Mutating a nanobody against a VRR-NUC domain-containing protein

The target was a VRR-NUC domain-containing protein from unclassified Caudoviricetes, possibly just one domain of it: MRAFKVLLYLPLEATIMLERDVVKSIMNMLKKEYPGFWFKTHGGPFQIAGLPDILGCHKGKFIGIEVKLPGKEKNLTQKQKDIINKINLAGGIAFMATSAEYTRRRLHEKFRKTPTIPRRTRRSV

The starting nanobody, numbered sequentially rather than by an antibody scheme, was: QVQLVESGGGLVQAGGSLRLSCAASRRLDNLDAMAWFRQAPGKEREFVAKIELVDGTTTYGDSVKGRFTISRDNAEYLVYLQMDSLKPEDTAVYYCAASYFPFGPLDEDDVVYWGQGTQVTVSS

Modelled complex:
């Protein structure tokens, strides 16, 4: 009875990470930390093969983020690579990401020219 | 667009060292990886080394592992290839390359910007 209940919970908690969970985590981070417009794409009848999972705009830049599970980075298709290349060559920002933290680091690098106010200027010894 | 310019090639004795530089014309904003390839006369161009620009992760071709080191200078838009324990087999034109794809040894077809190349000659 108790062992059966523990067994049911352990497999569900320990082993399930879905790509949609990574997409959701990234979307939540983007809405909180990178104000702009963000949109999850669906597959289906749209003609653009390889469209990134997340599209958006932040500080005037078109941004596309293709999401893969950690350890599944080689699952990028050629069509996904082609779209990432097209966005970047057109002056946008596109990349593959496996987590919200990787996405944050990538976007921080891309927007690093925006200065932050140093805490040192407010703290004298 | 990004333009890549290699420098630091030349003639060196076997067992010696050489440092190649690749200067980018502007900050490497959208690029995920910088790499070096080389092409010996009569051979296909081969992957030498890659550095991922977000976290600094490096990857090396088997023939250069342990002898070559790729690094970058964030302040100057520079990527370096330190080549130690050089062998005559390392004689080639070395190309700087840039890509949006950081995974594994870089596929030549995933390169979006190529440098013009710099000659390295290792004499016996």
């Amino acid at each position: 009875m108790r062992a059966f209940k523990v067994l049911l919970y352990l497999p569900l908690e320990a082993t399930i990470m879905l790509e949609r969970d990574v997409v959701k985590s990234i979307m939540n981070m983007l809405k909180k930390e990178y104000p702009g417009f963000w949109f999850k794409t669906h597959g289906g009848p749209f003609q653009i093969a390889g469209l990134p999972d997340i599209l958006g705009c932040h500080k005037g830049k078109f941004i596309g983020i293709e999401v893969k599970l950690p350890g599944k980075e080689k699952n990028l298709t050629q069509k996904q690579k082609d779209i990432i290349n097209k966005i970047n060559l057109a002056g946008g920002i596109a990349f593959m990401a496996t987590s919200a933290e990787y996405t944050r680091r990538r976007l921080h690098e891309k927007f690093r020219k925006t200065p932050t106010i140093p805490r040192r200027t407010r703290r004298s010894v | 667009q990004v333009q890549l310019v290699e420098s630091g090639g030349g003639l060196v004795q076997a067992g010696g060292s050489l440092r190649l530089s690749c200067a980018a014309s502007r900050r490497l904003d959208n690029l995920d990886a910088m790499a070096w390839f080389r092409q010996a006369p009569g051979k296909e161009r081969e992957f030498v080394a890659k550095i991922e620009l977000v976290d600094g992760t490096t990857t090396y071709g088997d023939s250069v592992k342990g002898r070559f080191t790729i690094s970058r200078d964030n302040a100057e838009y520079l990527v370096y290839l330190q080549m130690d324990s050089l062998k005559p087999e390392d004689t080639a034109v070395y190309y700087c390359a840039a890509s949006y794809f950081p995974f594994g040894p870089l596929d030549e077809d995933d390169v979006v910007y190529w440098g013009q190349g710099t000659q390295v000659t290792v004499s016996s």

All structures and binding effects described here were predicted by computation, and none was measured.

The first design carried D32R in the binder's CDR1, and it ranked lower than the start. D32 had rested against the target's R106 and formed a salt bridge with it, whereas the mutant could not be placed on the target with confidence. Reversing the charge probably turned an attraction into a repulsion. The starting design remained the incumbent, the best so far.

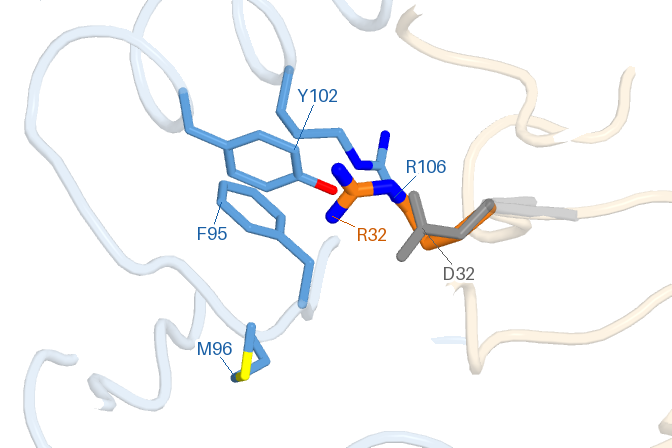
D32R is laid onto the earlier pose, with the old side chain gray, the new one orange, and target F95, M96, Y102 and R106 blue. Throughout, dashed lines are the polar contacts of just the one model drawn; the description keeps to bonds found in a majority of the models.

Next came V54L in CDR2, and the modelled interaction got stronger. Valine had packed against target R105 and R106, with a backbone hydrogen bond to R105. Leucine lay against R106 and E109 in a shifted pose, which also brought binder Y100 onto target L89 and separated binder R27 from the similarly charged target R112. The longer side chain may have fitted better along the hydrocarbon stems of its charged neighbours. This design became the incumbent.

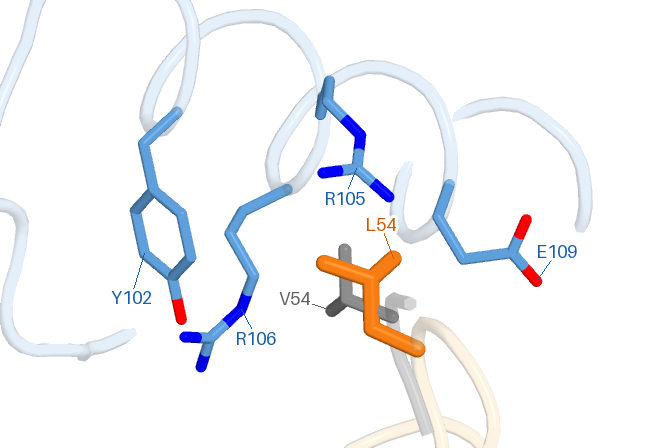
V54L is shown with target Y102, R105, R106 and E109.

R27N, in CDR1, was predicted to be neutral. In this pose neither arginine nor asparagine kept a steady contact with the target, so there was apparently little to gain or lose. R27 stayed.

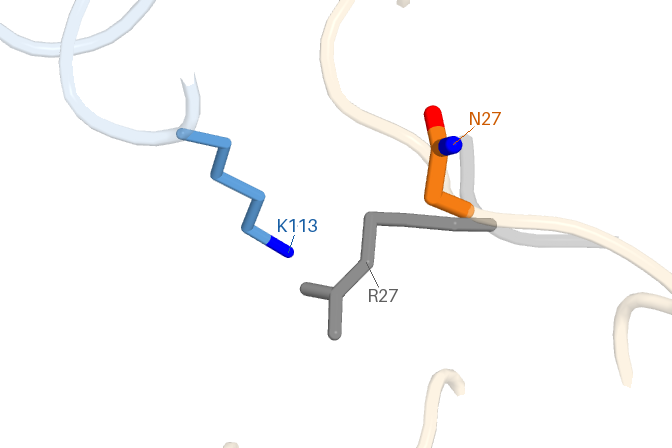
R27N is shown with target K113.

The nearby mutation D29T ranked about level with the incumbent. Aspartate had only grazed target K110 and K113, and threonine grazed K110 alone. The negative charge seemed to contribute little despite those lysines, and the mutation was not kept.

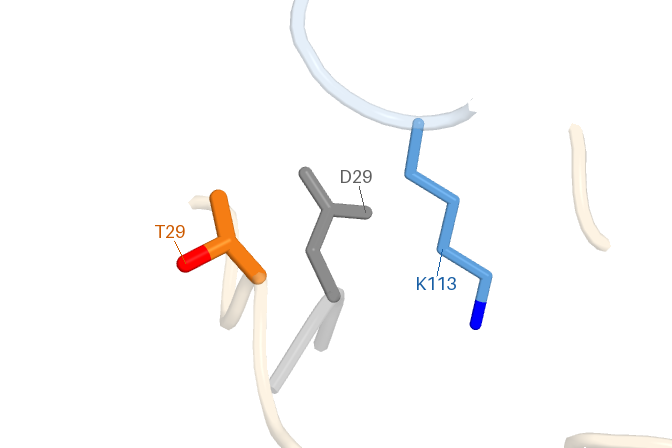
D29T appears alongside target K113.

With L54W, the modelled interaction got weaker. Tryptophan retained leucine's contacts with target R106 and E109 and added Y102 and R105, but the pose shifted. Touching more of the target need not mean fitting it better, and the bulky, rigid ring may have pushed the binder into a poorer position. Leucine was retained.

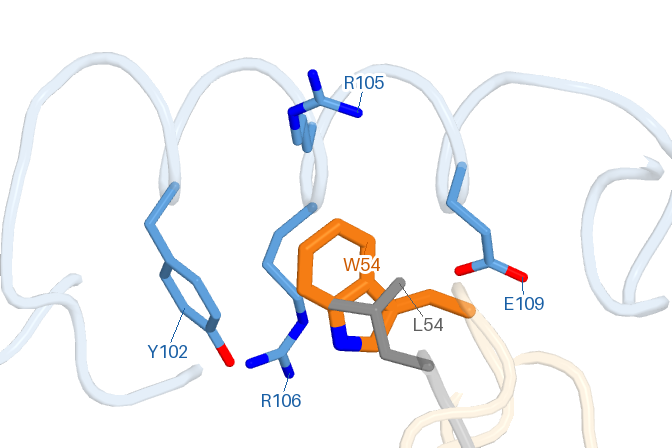
L54W is drawn among target Y102, R105, R106 and E109.

A design combining P102L, D107S and D110S, all in CDR3, was predicted to be deleterious and was set aside. In the incumbent, binder P102 brushed target Y102 and R106, D107 had no steady partner, and D110 formed a salt bridge with target K81. The mutant had no reliable placement. Losing the bridge or proline's restraint on the loop could have been responsible, but these effects were not separated.

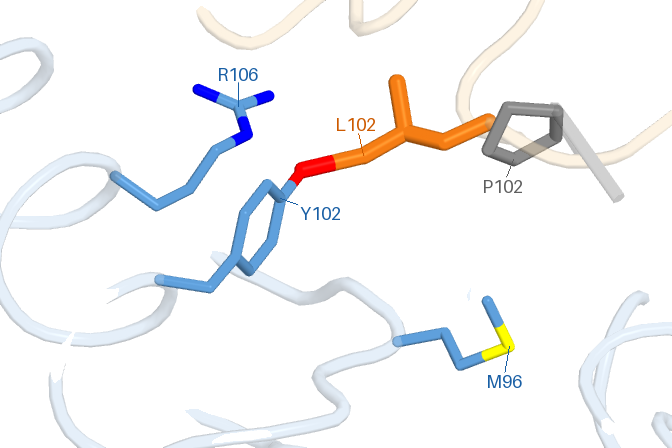
P102L is shown with target M96, Y102 and R106.

L28I and N30I in CDR1, together with Y100F in CDR3, ranked higher, and all three were carried forward. Position 28 had no steady contact before or after. Position 30 kept its hydrogen bond to target K110, a backbone interaction that did not need asparagine. Y100 had packed against target N85, N88 and L89, and phenylalanine, lacking the hydroxyl, stayed on N88 and L89. Elsewhere, the binder's framework residue E76 gained a salt bridge with target R112, although binder R27 also came close to that arginine again. No single mutation could be credited.

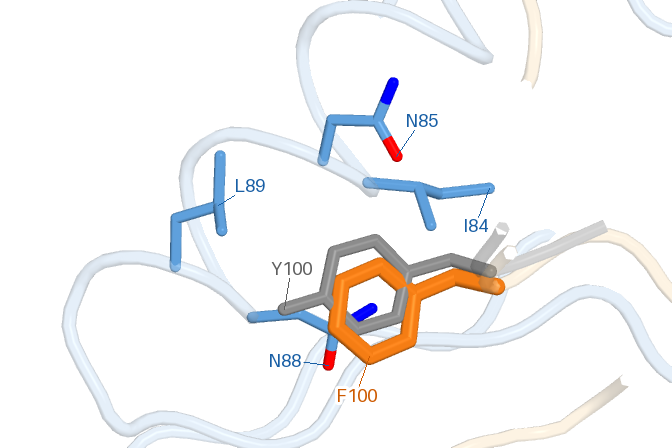
Y100F appears with target I84, N85, N88 and L89.

F101N, in CDR3, was expected to hurt badly. The phenylalanine had lain against target L76, K81, I84 and N85, and with asparagine there the model found no dependable binding arrangement. Leucine, isoleucine and the stem of a lysine offer a greasy surface, which a small polar amide would presumably cover poorly. The incumbent stood.

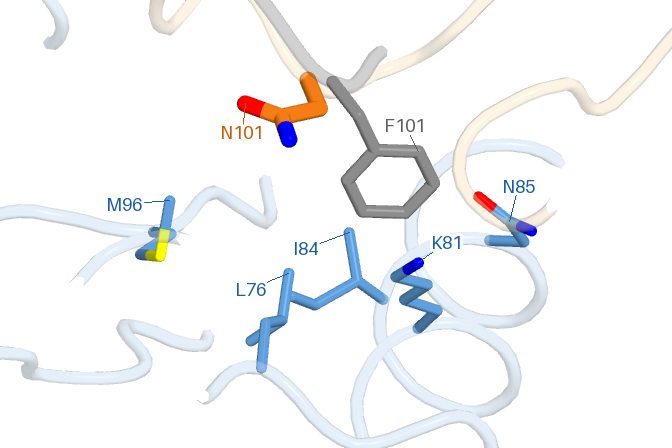
F101N is drawn with target L76, K81, I84, N85 and M96.

The combination of E52Q and L54E in CDR2 with F103Y in CDR3 ranked far lower and was dropped. Position 52 had no steady contact either way. L54 had by now been packing against target Y102, R105, R106 and E109, while glutamate merely skimmed R106 and E109. F103 had rested on target E73, M96 and Y102; tyrosine left E73 but added hydrogen bonds to Y102 and the backbone of M96. The pose shifted, costing binder D32 its packing on target R106 and binder D55 its salt bridge with target R105. The new hydrogen bonds apparently could not offset these losses, though tyrosine was not tested alone.

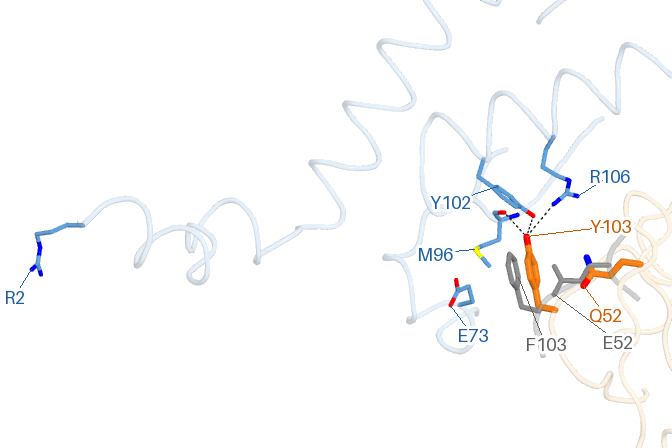
F103Y and E52Q are shown with target R2, E73, M96, Y102 and R106.

When F101L, P102L and V112T were made together in CDR3, the modelled interaction got much weaker, and the incumbent was unchanged. The mutant's position on the target was uncertain. Binder P102 had made only glancing contacts, as had V112 with target N85, whereas F101 had covered the patch around target L76 and I84. That made the lost ring a plausible cause, without clearing the other mutations.

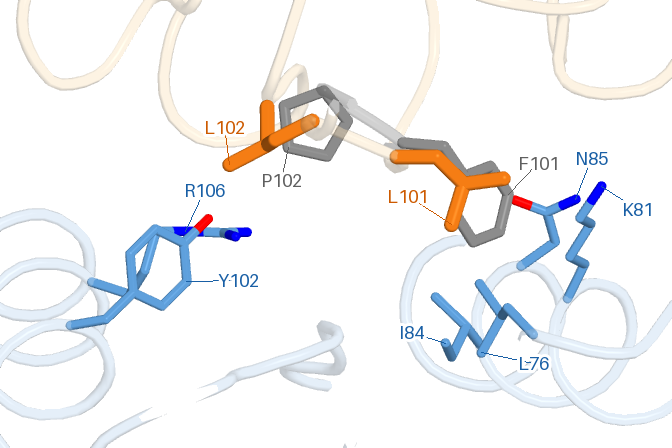
F101L and P102L appear with target L76, K81, I84, N85, Y102 and R106.

L31F, in CDR1, was predicted to be beneficial and entered the incumbent. Leucine had lightly touched target K110, and phenylalanine had no steady target contact, so direct packing did not explain the gain. Elsewhere, binder E76 switched its salt bridge from target R112 to K113, and binder R27 moved away from R112. Target K74 gained a backbone hydrogen bond with binder P105 and a salt bridge with binder D110. The ring may have acted indirectly, by adjusting how the loops sat.

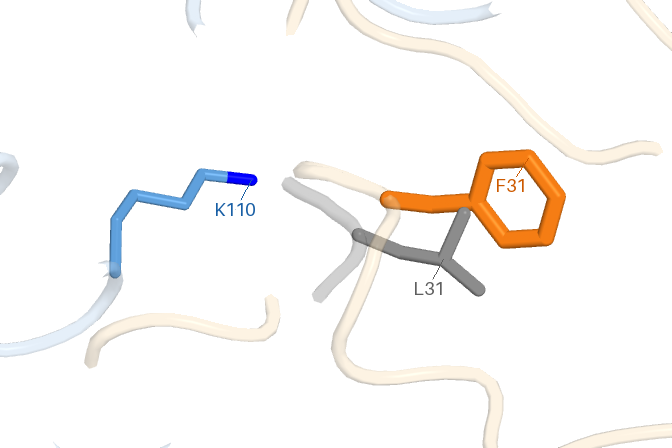
L31F is shown with target K110.

D110Y, in CDR3, ranked far lower. Aspartate had formed salt bridges with target K74 and K81, while tyrosine only leaned on K81. Binder F101 also lost its packing on target N85, and binder P105 its hydrogen bond to K74. These lysines seemed to favor a negative charge that an aromatic ring could not supply, and D110 stayed.

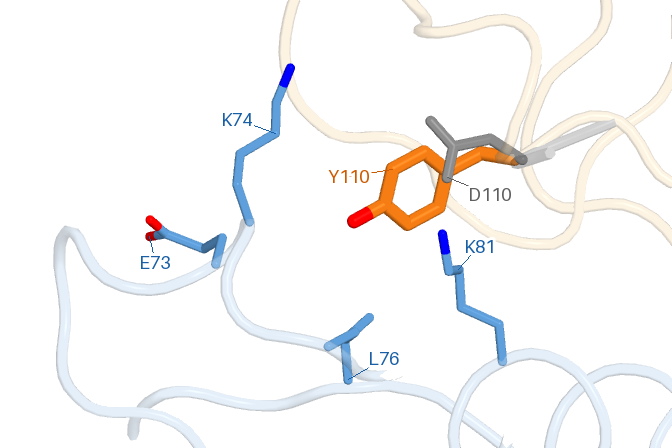
D110Y is drawn with target E73, K74, L76 and K81.

E52D, in CDR2, was expected to help and was adopted. It kept the negative charge while shortening the side chain by one methylene group. Neither residue had a steady target contact in this comparison, so the contacts left the improvement unexplained.

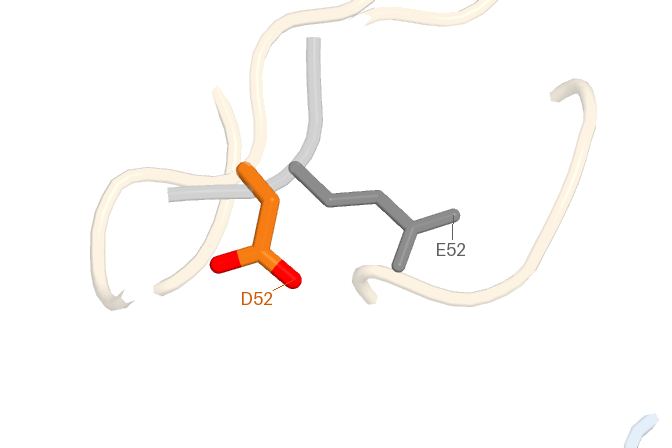
E52D is shown with no target residue close enough to draw.

With D29S in CDR1 and L53T and G56S in CDR2, the modelled interaction got stronger, giving a new incumbent. S29 packed against target E109, where aspartate had lacked a steady partner. L53 had grazed target K113, whereas threonine formed a hydrogen bond with R106. Position 56 made no steady contact in either design. As the pose shifted, binder L54 gained packing on target Y102, and binder R27 hydrogen-bonded to the backbone of target R112 despite their like charges. In exchange, binder F100 left target N85, and binder D107 and D109 lost salt bridges with target K74 and K81, respectively. The trade appeared favorable, but the credit belonged to the set.

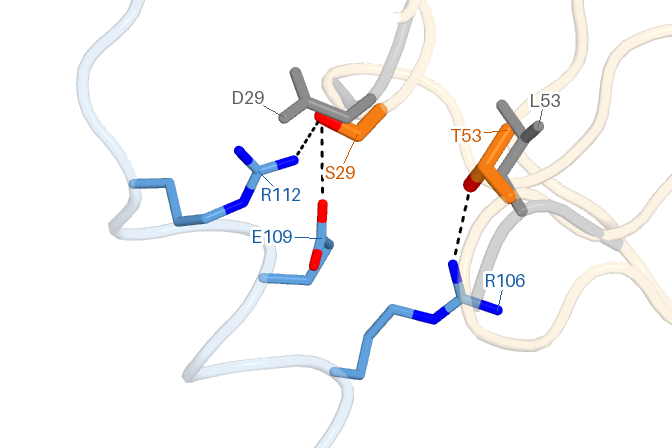
D29S and L53T are shown with target R106, E109 and R112, the old binder laid onto the new pose.

L54E, now on its own, was predicted to be strongly deleterious. Leucine had packed against target Y102, R105, R106 and E109. Glutamate formed salt bridges with both arginines but retained packing only on E109. The pose shifted, restoring the CDR3 contacts just lost while breaking the hydrogen bonds from binder R27 to target R112 and from binder I30 to target K110. Nonpolar packing here seemed to be worth more than charge pairing, and leucine remained.

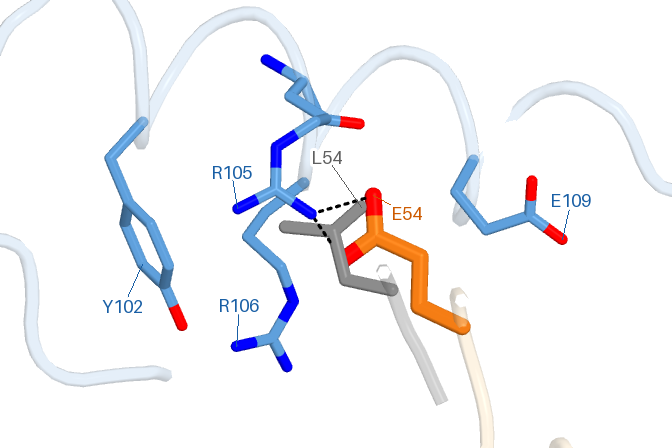
L54E appears among target Y102, R105, R106 and E109.

F101N was then made in the current incumbent, and it ranked lower. This time the mutant could be placed, and asparagine just brushed target K81, giving up the ring's packing on L76, K81, I84 and N85. Binder F100 picked up contact with N85, apparently too little to compensate. F101 was kept.

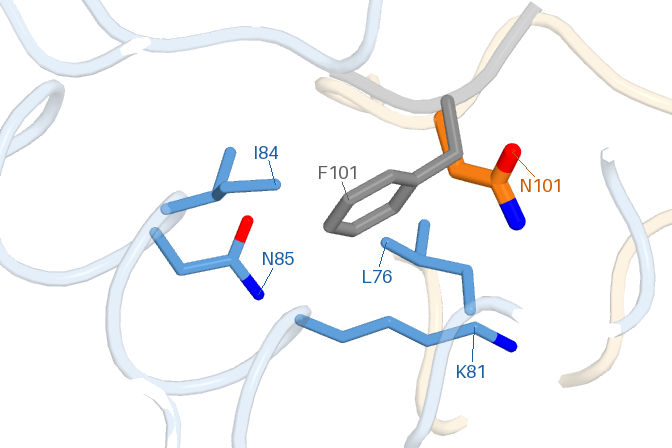
F101N is shown with target L76, K81, I84 and N85.

D32V, D52Y and F101L, one in each CDR, were together expected to hurt severely and were not retained. D32 had packed on target R106 and formed salt bridges with R106 and K110; valine only skimmed F95 and R106. Binder D52 had by now acquired its own bridge to R106, while tyrosine found no steady partner. L101 held on to target K81 and I84 but lost L76 and N85. Binder F31 gained a backbone hydrogen bond to target R106, and binder R27 lost its bond to target R112. Both the missing charges and the reduced packing could have contributed.

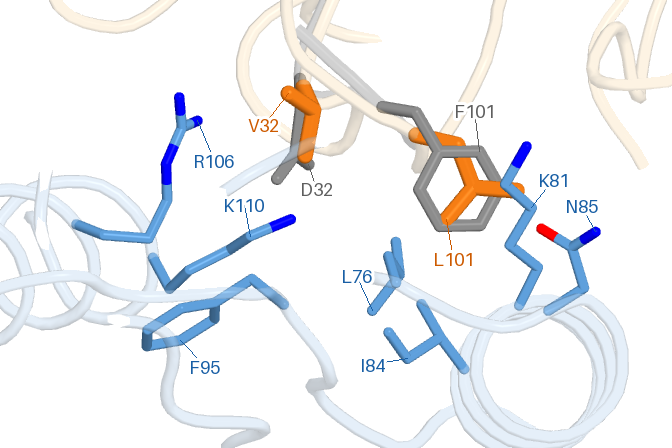
F101L and D32V are drawn with target L76, K81, I84, N85, F95, R106 and K110.

P102A, in CDR3, left the modelled interaction about the same. Alanine, like proline, only brushed target Y102 and R106, suggesting that proline's rigid ring was not essential in this design. The incumbent kept its place.

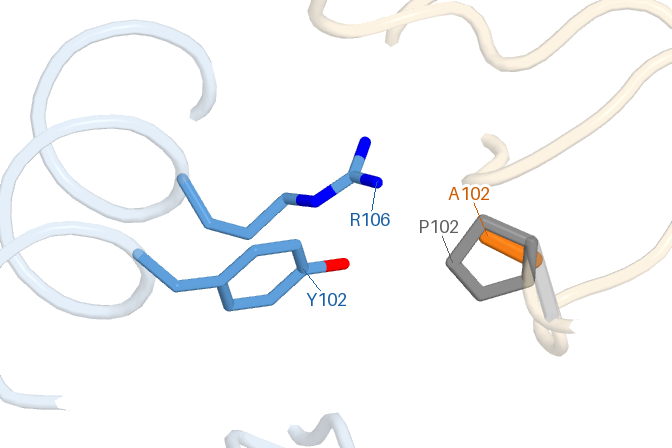
P102A is shown with target Y102 and R106.

The best design overall therefore carried L28I, D29S, N30I, L31F, E52D, L53T, V54L, G56S and Y100F. It ranked far higher than the start, and its interface was predicted with confidence.

Its sequence was: QVQLVESGGGLVQAGGSLRLSCAASRRISIFDAMAWFRQAPGKEREFVAKIDTLDSTTTYGDSVKGRFTISRDNAEYLVYLQMDSLKPEDTAVYYCAASFFPFGPLDEDDVVYWGQGTQVTVSS

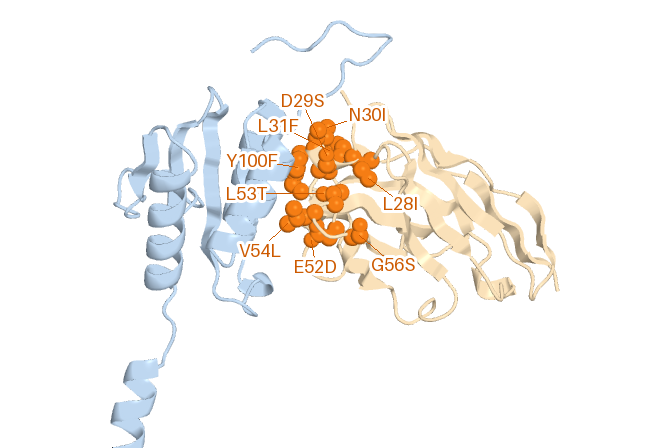
The whole final complex is shown with the target pale blue, the binder pale orange, and side chains that differ from the start as orange spheres.

Taken together, the predictions favored aromatic packing from CDR3: binder F101 on target L76, K81, I84 and N85, with F100 on target N88 and L89, and F103 on target E73, M96 and Y102. Of these, F101 had the clearest support from single mutations. At binder position 54 they favored a medium-sized nonpolar side chain, with leucine ranking above valine, tryptophan and glutamate against the target helix bearing R105, R106 and E109.

They also favored acidic residues at binder positions 32, facing target R106 and K110, and 110, facing target K81. Binder D52 and T53 completed the polar contacts around R106, while I30 held a backbone hydrogen bond to K110. The changes to avoid, by these predictions, were a positive charge at binder position 32, loss of the acid at 110, a small polar residue at 101, and a bulky ring or an acid at 54, even where the replacement offered new contacts.